# Designing a minibinder against ParM

Our target is the chromosome segregation protein ParM, or possibly one domain of it: MNKKNRLSKNQKDALFILALLESKNKTNPVAVTKVRSMVESTRAGVLDPSNFRKGIHMLASRGLIEVGRYKDLSLAMKLTSLGRHDAAKIYRERTGEQLDIKNTEDEQITIFDNKEGLHHDI

We start from this 68-residue minibinder: SEEEFEEEMLRDMAELEPPENFEALRAEFRAAREAARASGDPYSPDAKRMYRLLAKFVRAYLEKHPDQ

In silico complex, binder last:
Amino acid sequence: MNKKNRLSKNQKDALFILALLESKNKTNPVAVTKVRSMVESTRAGVLDPSNFRKGIHMLASRGLIEVGRYKDLSLAMKLTSLGRHDAAKIYRERTGEQLDIKNTEDEQITIFDNKEGLHHDI
Amino acid sequence: SEEEFEEEMLRDMAELEPPENFEALRAEFRAAREAARASGDPYSPDAKRMYRLLAKFVRAYLEKHPDQ
Repeated sequence: MNKKNRLSKNQKDALFILALLESKNKTNPVAVTKVRSMVESTRAGVLDPSNFRKGIHMLASRGLIEVGRYKDLSLAMKLTSLGRHDAAKIYRERTGEQLDIKNTEDEQITIFDNKEGLHHDI
Repeated sequence: SEEEFEEEMLRDMAELEPPENFEALRAEFRAAREAARASGDPYSPDAKRMYRLLAKFVRAYLEKHPDQ
């Protein structure tokens, strides 16, 4: 439990990028390769694609993201409600600023944000 | 295919800002990145400055590539 809760620098950077994209109304899944390129911009080199993908799948196994594929079979991902909460915390830790995202509180929003067939007005 | 996303982001920023602002932001980002690497601390003041500038560059990118 304790060791499985640690996030690598790459995983934290990926969550940071996903939260930033969502704060700018990018609500569709995002290509894993695009997120990797954005993380690479914070480094003086390239990231190994296999190691980065492994970290992404671990985020998914922890329930922080959902992973899927586009029509061309390339990987895409998006935050879950749990991942969005963690990503907002990481954004604040990394920038010292609050991120403007929809799920900054865990009141009733998480119940209705992801439920199909329910109206968010209720 | 795009070879370096950093170059694309900086190019996109240059199209959205006057050239003098672009050069200043580029220099500031690269200096903050180098200082953050030297410290090794992703929570240092220099690292925070780098991540705030990255957020600016991502905004410019999204404005140029709204379907990305």

Every structure here, and every verdict on whether binding rises, falls or holds, is computed rather than measured.

## Contacts across the binder's three helices

Our first trial combines Phe5 to Leu with Arg52 to Leu, and its predicted affinity trails that of the starting design, our reference. In helix 1, Phe5 rests against the target's Lys34, Ser37 and Met38, while leucine finds no lasting partner. In helix 3, Leu52 still touches target Thr95 and Glu97 but cannot make arginine's hydrogen bond to the Thr95 backbone. Either loss could be responsible.

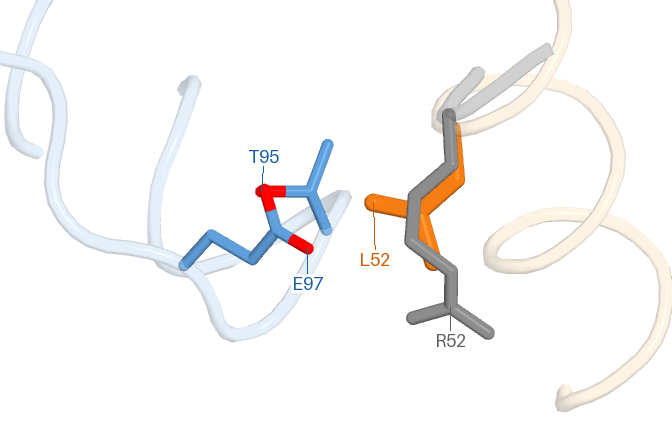
Arg52 to Leu beside target Thr95 and Glu97, with the old side chain gray, the new one orange and target residues blue. The close-ups each come from a single predicted structure, whose polar contacts are dashed; the description keeps to bonds found in a majority of the models.

Arg33 to Leu, placed in the reference, shifts predicted binding sharply for the worse. From helix 2, arginine hydrogen-bonds to the backbone of target Ser41 and lies along Thr42 and Arg43. With leucine, the binder has no reliable placement, suggesting that this long hydrogen-bond donor is an anchor.

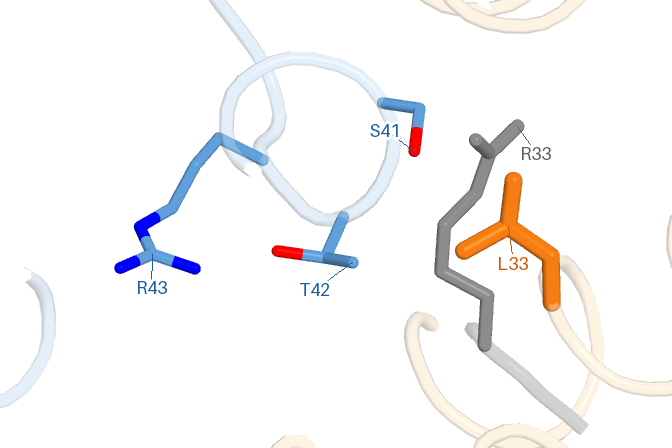
Arg33 to Leu, with target Ser41, Thr42 and Arg43.

Against the reference, Leu54 to Phe is predicted to give a better binder. Leucine, in helix 3, only grazes the target, whereas phenylalanine settles against its Ile17, Leu20, Met38 and Thr42. The larger ring probably fills this mostly hydrophobic patch, outweighing the hydrogen bond lost between binder Tyr51 and target Asp13. This becomes our reference.

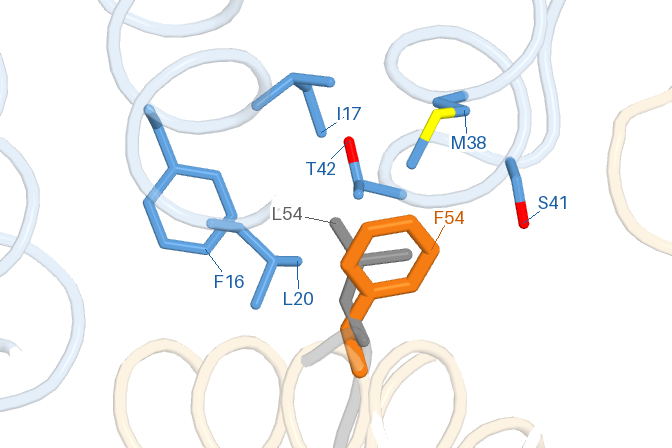
Leu54 to Phe among target Phe16, Ile17, Leu20, Met38, Ser41 and Thr42.

## Around the target's Ile17, Met38 and Thr42

The Phe54 to Ala substitution greatly reduces predicted affinity. A methyl group presumably cannot span the surface that the ring covers, from target Ile17 to Thr42, and no dependable pose emerges.

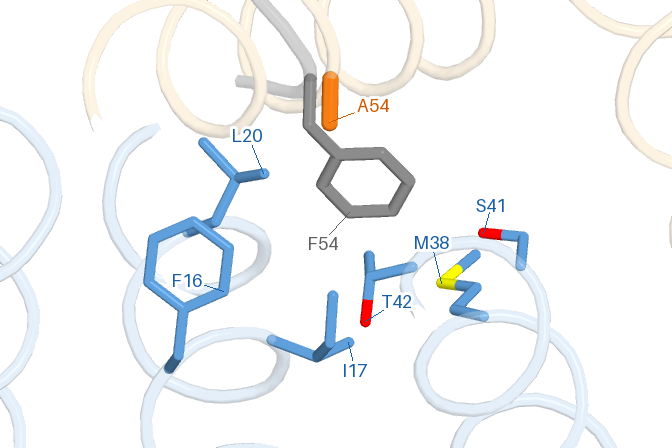
Phe54 to Ala, with target Ile17, Leu20, Met38 and Thr42.

The way I read the prediction, Phe54 to Leu together with Leu62 to Ile is a loss for binding. Leu54 again only brushes the patch. Farther along helix 3, Ile62 meets target Leu21 and Lys24, where leucine met Lys24 and Lys26. Binder Arg59 also loses its hold on target Leu20 and Tyr91. Given our earlier comparison, losing the ring may be explanation enough, but Ile62 is not tested alone.

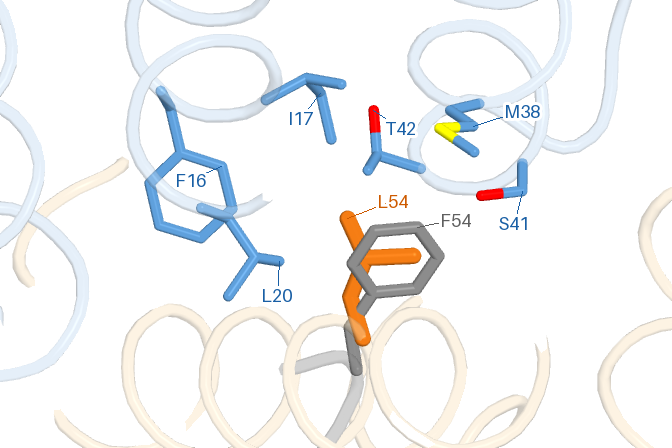
Phe54 to Leu, with target Ile17, Leu20, Met38 and Thr42.

The paired mutations Phe5 to His and Phe54 to Val severely compromise predicted affinity. Both phenylalanines touch target Met38, and with one more polar and the other much smaller, the complex cannot be modelled with confidence. We cannot apportion the damage between them.

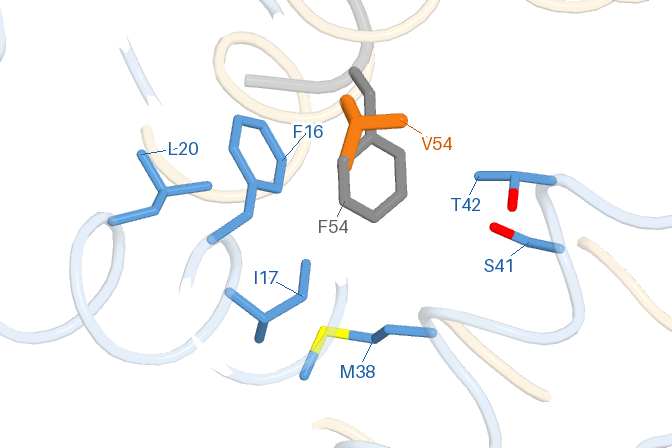
Phe54 to Val, with target Ile17, Leu20, Met38 and Thr42.

The predicted affinity conferred by Arg33 to Asp falls far below that of the reference. Arginine bonds to the target's Ser41 backbone and touches Thr42 and Ala44; aspartate keeps none of this. The pose shifts, and binder Met50 and Tyr51 leave target Thr42. Like leucine, aspartate is shorter and cannot donate that hydrogen bond, which may explain both results.

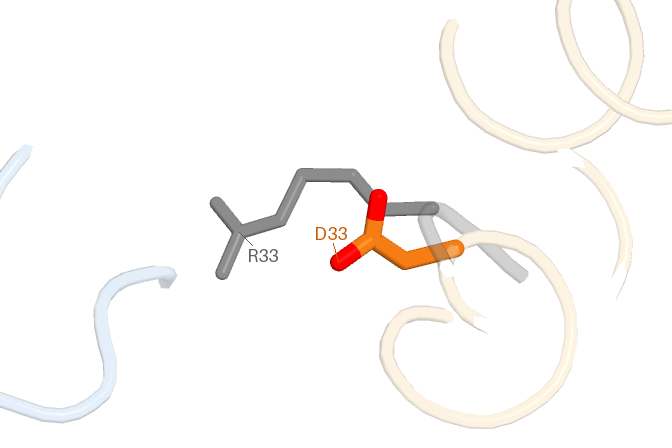
Arg33 to Asp, with the old binder laid onto the new pose and no target residue close enough to draw.

In the reference, Phe54 to Met shifts modelled binding unfavorably. Methionine retains target Ile17, Met38 and Thr42 but misses Leu20, and new contacts from binder Glu2 to target Ala44 and Gly45 do not compensate. I infer that a flexible hydrophobic chain fills this space less well than a broad ring.

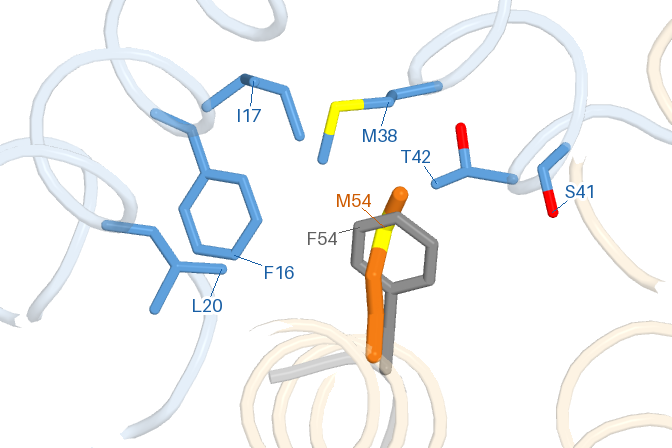
Phe54 to Met, with target Ile17, Leu20, Met38 and Thr42.

Phe29 to Met is predicted to leave us with a much poorer binder than the reference. This helix 2 phenylalanine only skims target Ser41 and Thr42, and methionine makes no stable contact. Elsewhere, binder Arg33 loses target Thr42 and Ala44, and binder Phe54 loses Ile17, although Tyr51 regains its bond to target Asp13. Perhaps Phe29 holds the interface residues in position.

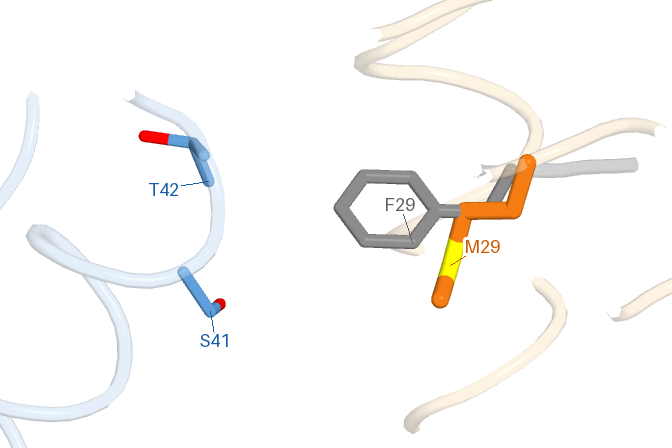
Phe29 to Met, with target Ser41 and Thr42.

## Helix 3 and the binder's tail

The Arg59 to Ser substitution is about neutral for predicted affinity. Arginine lies against target Leu20 and Lys24 and hydrogen-bonds to Ser23 and Tyr91; serine keeps only Lys24. Those bonds may be worth little, or removing a positive charge beside a lysine may offset their loss. We keep arginine.

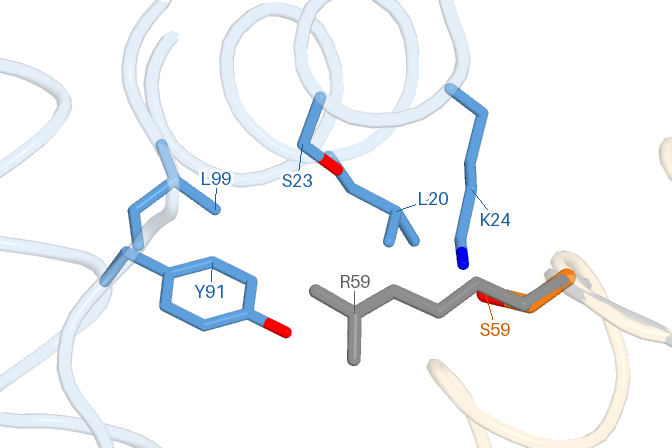
Arg59 to Ser, with target Leu20, Ser23, Lys24 and Tyr91.

As I see it, Tyr51 to Phe combined with Phe54 to Ala is a heavy predicted loss. Tyr51 touches target Phe16, Thr42 and Arg94 and hydrogen-bonds to Arg94. The double mutant lacks both that hydroxyl and the ring at 54, and finds no convincing pose. Since Ala54 does this alone, we cannot judge the hydroxyl's value.

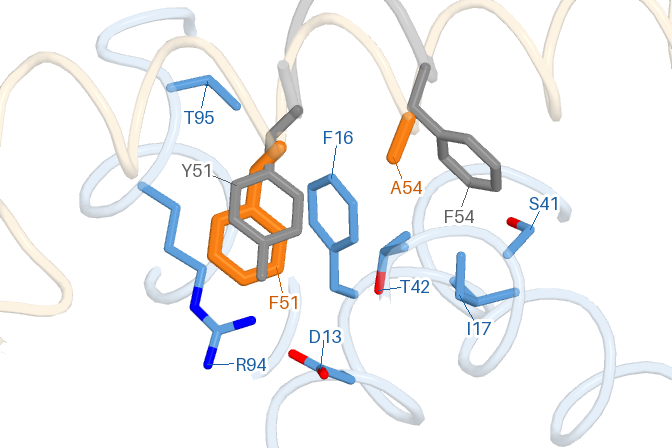
Tyr51 to Phe and Phe54 to Ala, with target Phe16, Ile17, Thr42 and Arg94.

The Pro66 to Gln mutation largely spares predicted affinity. In the binder's tail, the backbone of Pro66 hydrogen-bonds to target Lys26, while glutamine merely brushes Lys24. That peripheral bond seems dispensable, and the reference stands.

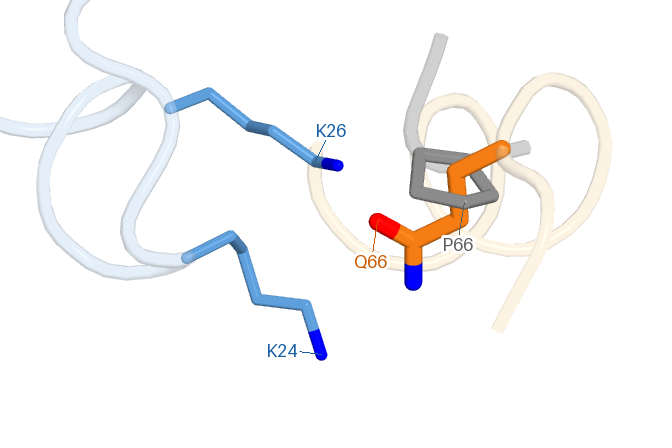
Pro66 to Gln, with target Lys24 and Lys26.

## The interface rim and the binder's surface

The predicted affinity conferred by Glu2 to Arg with Glu4 to Asp exceeds that of the reference. Near the binder's N terminus, position 2 gives up contact with target Val46, and position 4, previously free, now just reaches Ser37. At the other end, binder Gln68 gains a hydrogen bond to target Lys34. That bond may help, but neither mutation can claim the credit alone. We carry both forward.

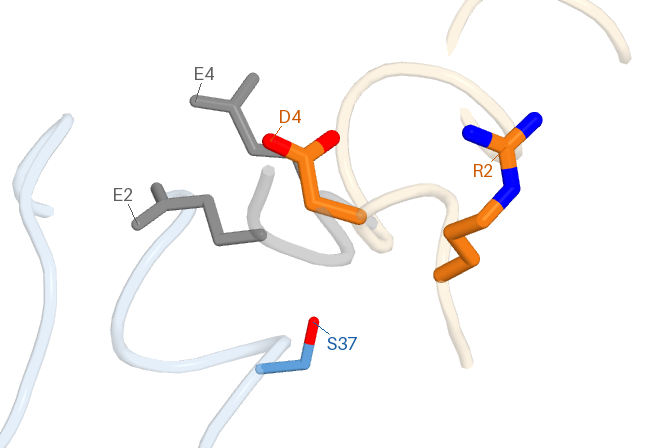
Glu2 to Arg and Glu4 to Asp near target Ser37, with the old binder laid onto the new pose.

Ala32 to His, introduced into the new reference, leaves predicted binding about where it was. Neither side chain engages the target from this helix 2 site, and a new contact between binder Pro42 and target Arg94 brings no evident benefit. Alanine stays.

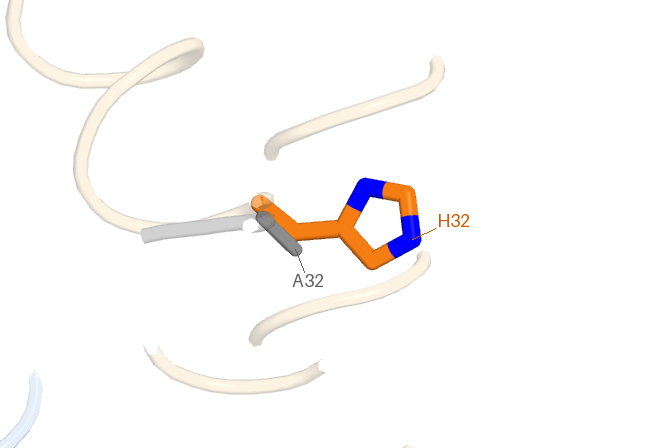
Ala32 to His, with no target residue close enough to draw.

Against the reference, Asp12 to Ala is predicted to make the binder better. Neither residue has a steady target partner, so contacts do not explain this. Alanine favors helices more than aspartate does and might stabilize helix 1. We adopt it into the reference.

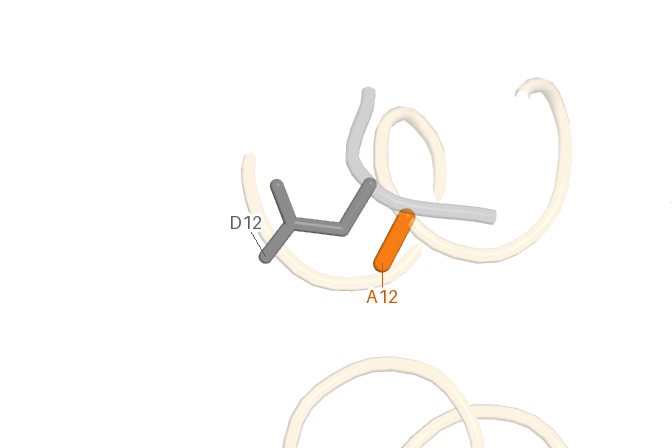
Asp12 to Ala, with no target residue near enough to show.

## Facing the target's Glu93 and Arg94

The Ala47 to Val substitution is essentially neutral for modelled affinity. Both residues, early in helix 3, only graze target Arg94. Other contacts trade off: binder Tyr51, for example, gains target Asp13 and loses Thr42. The extra bulk seems to fill nothing useful, so we leave it out.

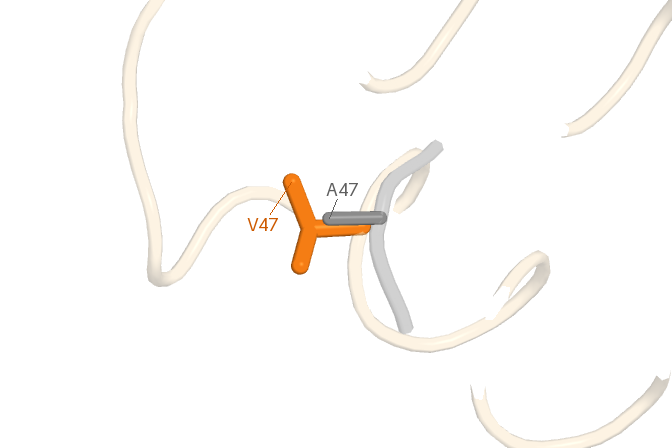
Ala47 to Val, with no target residue within drawing range.

To my eye, the prediction makes Tyr51 to Val a major loss for binding. Tyrosine bridges target Phe16, Thr42 and Arg94, with a hydrogen bond to the arginine. Valine has neither the reach nor the polar group, which probably explains why the binder's placement becomes uncertain.

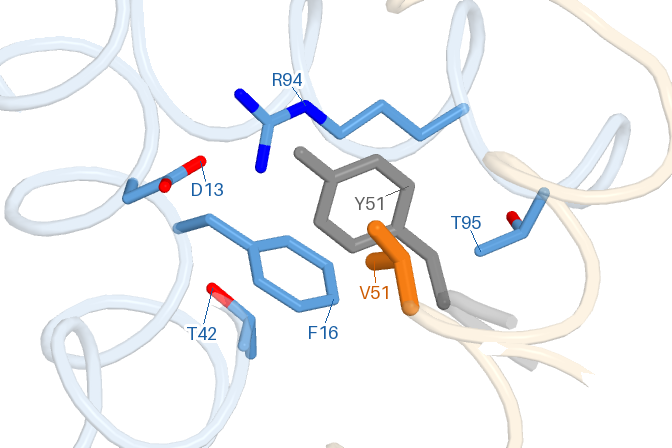
Tyr51 to Val, with target Phe16, Thr42 and Arg94.

The Tyr43 to Lys mutation leaves predicted affinity roughly intact. From the loop before helix 3, tyrosine leans on target Glu93, which lysine only just reaches. Opposite charges bring no apparent gain, perhaps because this edge is exposed to water. We retain tyrosine.

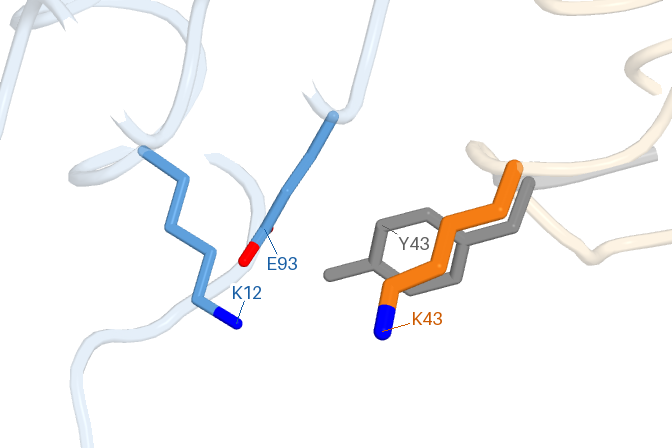
Tyr43 to Lys, with target Lys12 and Glu93.

## What ParM wants from a binder

The best design carries Glu2 to Arg, Glu4 to Asp, Asp12 to Ala and Leu54 to Phe. It is predicted to bind far better than the starting design, with a confidently modelled interface.

Its sequence is: SREDFEEEMLRAMAELEPPENFEALRAEFRAAREAARASGDPYSPDAKRMYRLFAKFVRAYLEKHPDQ

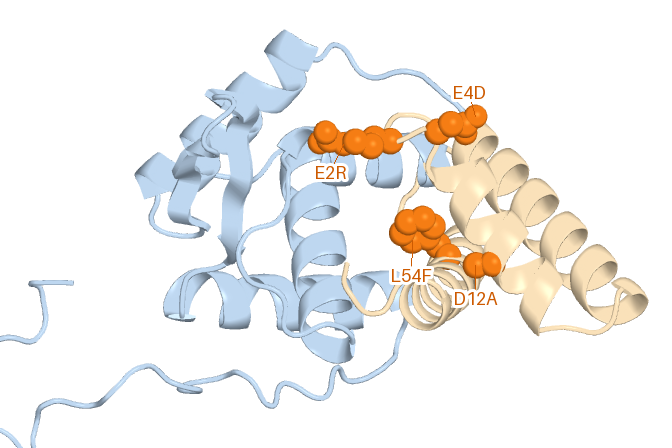
The final complex, with the target pale blue, the binder pale orange and side chains that differ from the start as orange spheres.

The predictions favor a large aromatic side chain at binder position 54, covering target Phe16, Ile17, Met38 and Thr42. They favor tyrosine at 51, reaching target Phe16 and Arg94, and arginine at 33, donating a hydrogen bond to the target's Ser41 backbone. Phe29 seems to support this arrangement despite little direct contact.

Around that center, binder Ala55, Val58 and Leu62 lay hydrophobic side chains along target Leu20 and Leu21. Binder Phe5 and Arg52 look worth keeping, though neither is tested alone. Away from the center, the predictions prefer Ala12 and the Arg2 and Asp4 pair, while positions 32, 43, 47, 59 and 66 each tolerate the substitution tried.

What the predictions advise against is giving up the rings at 29, 51 and 54, or replacing Arg33 with a shorter side chain that cannot donate its hydrogen bond.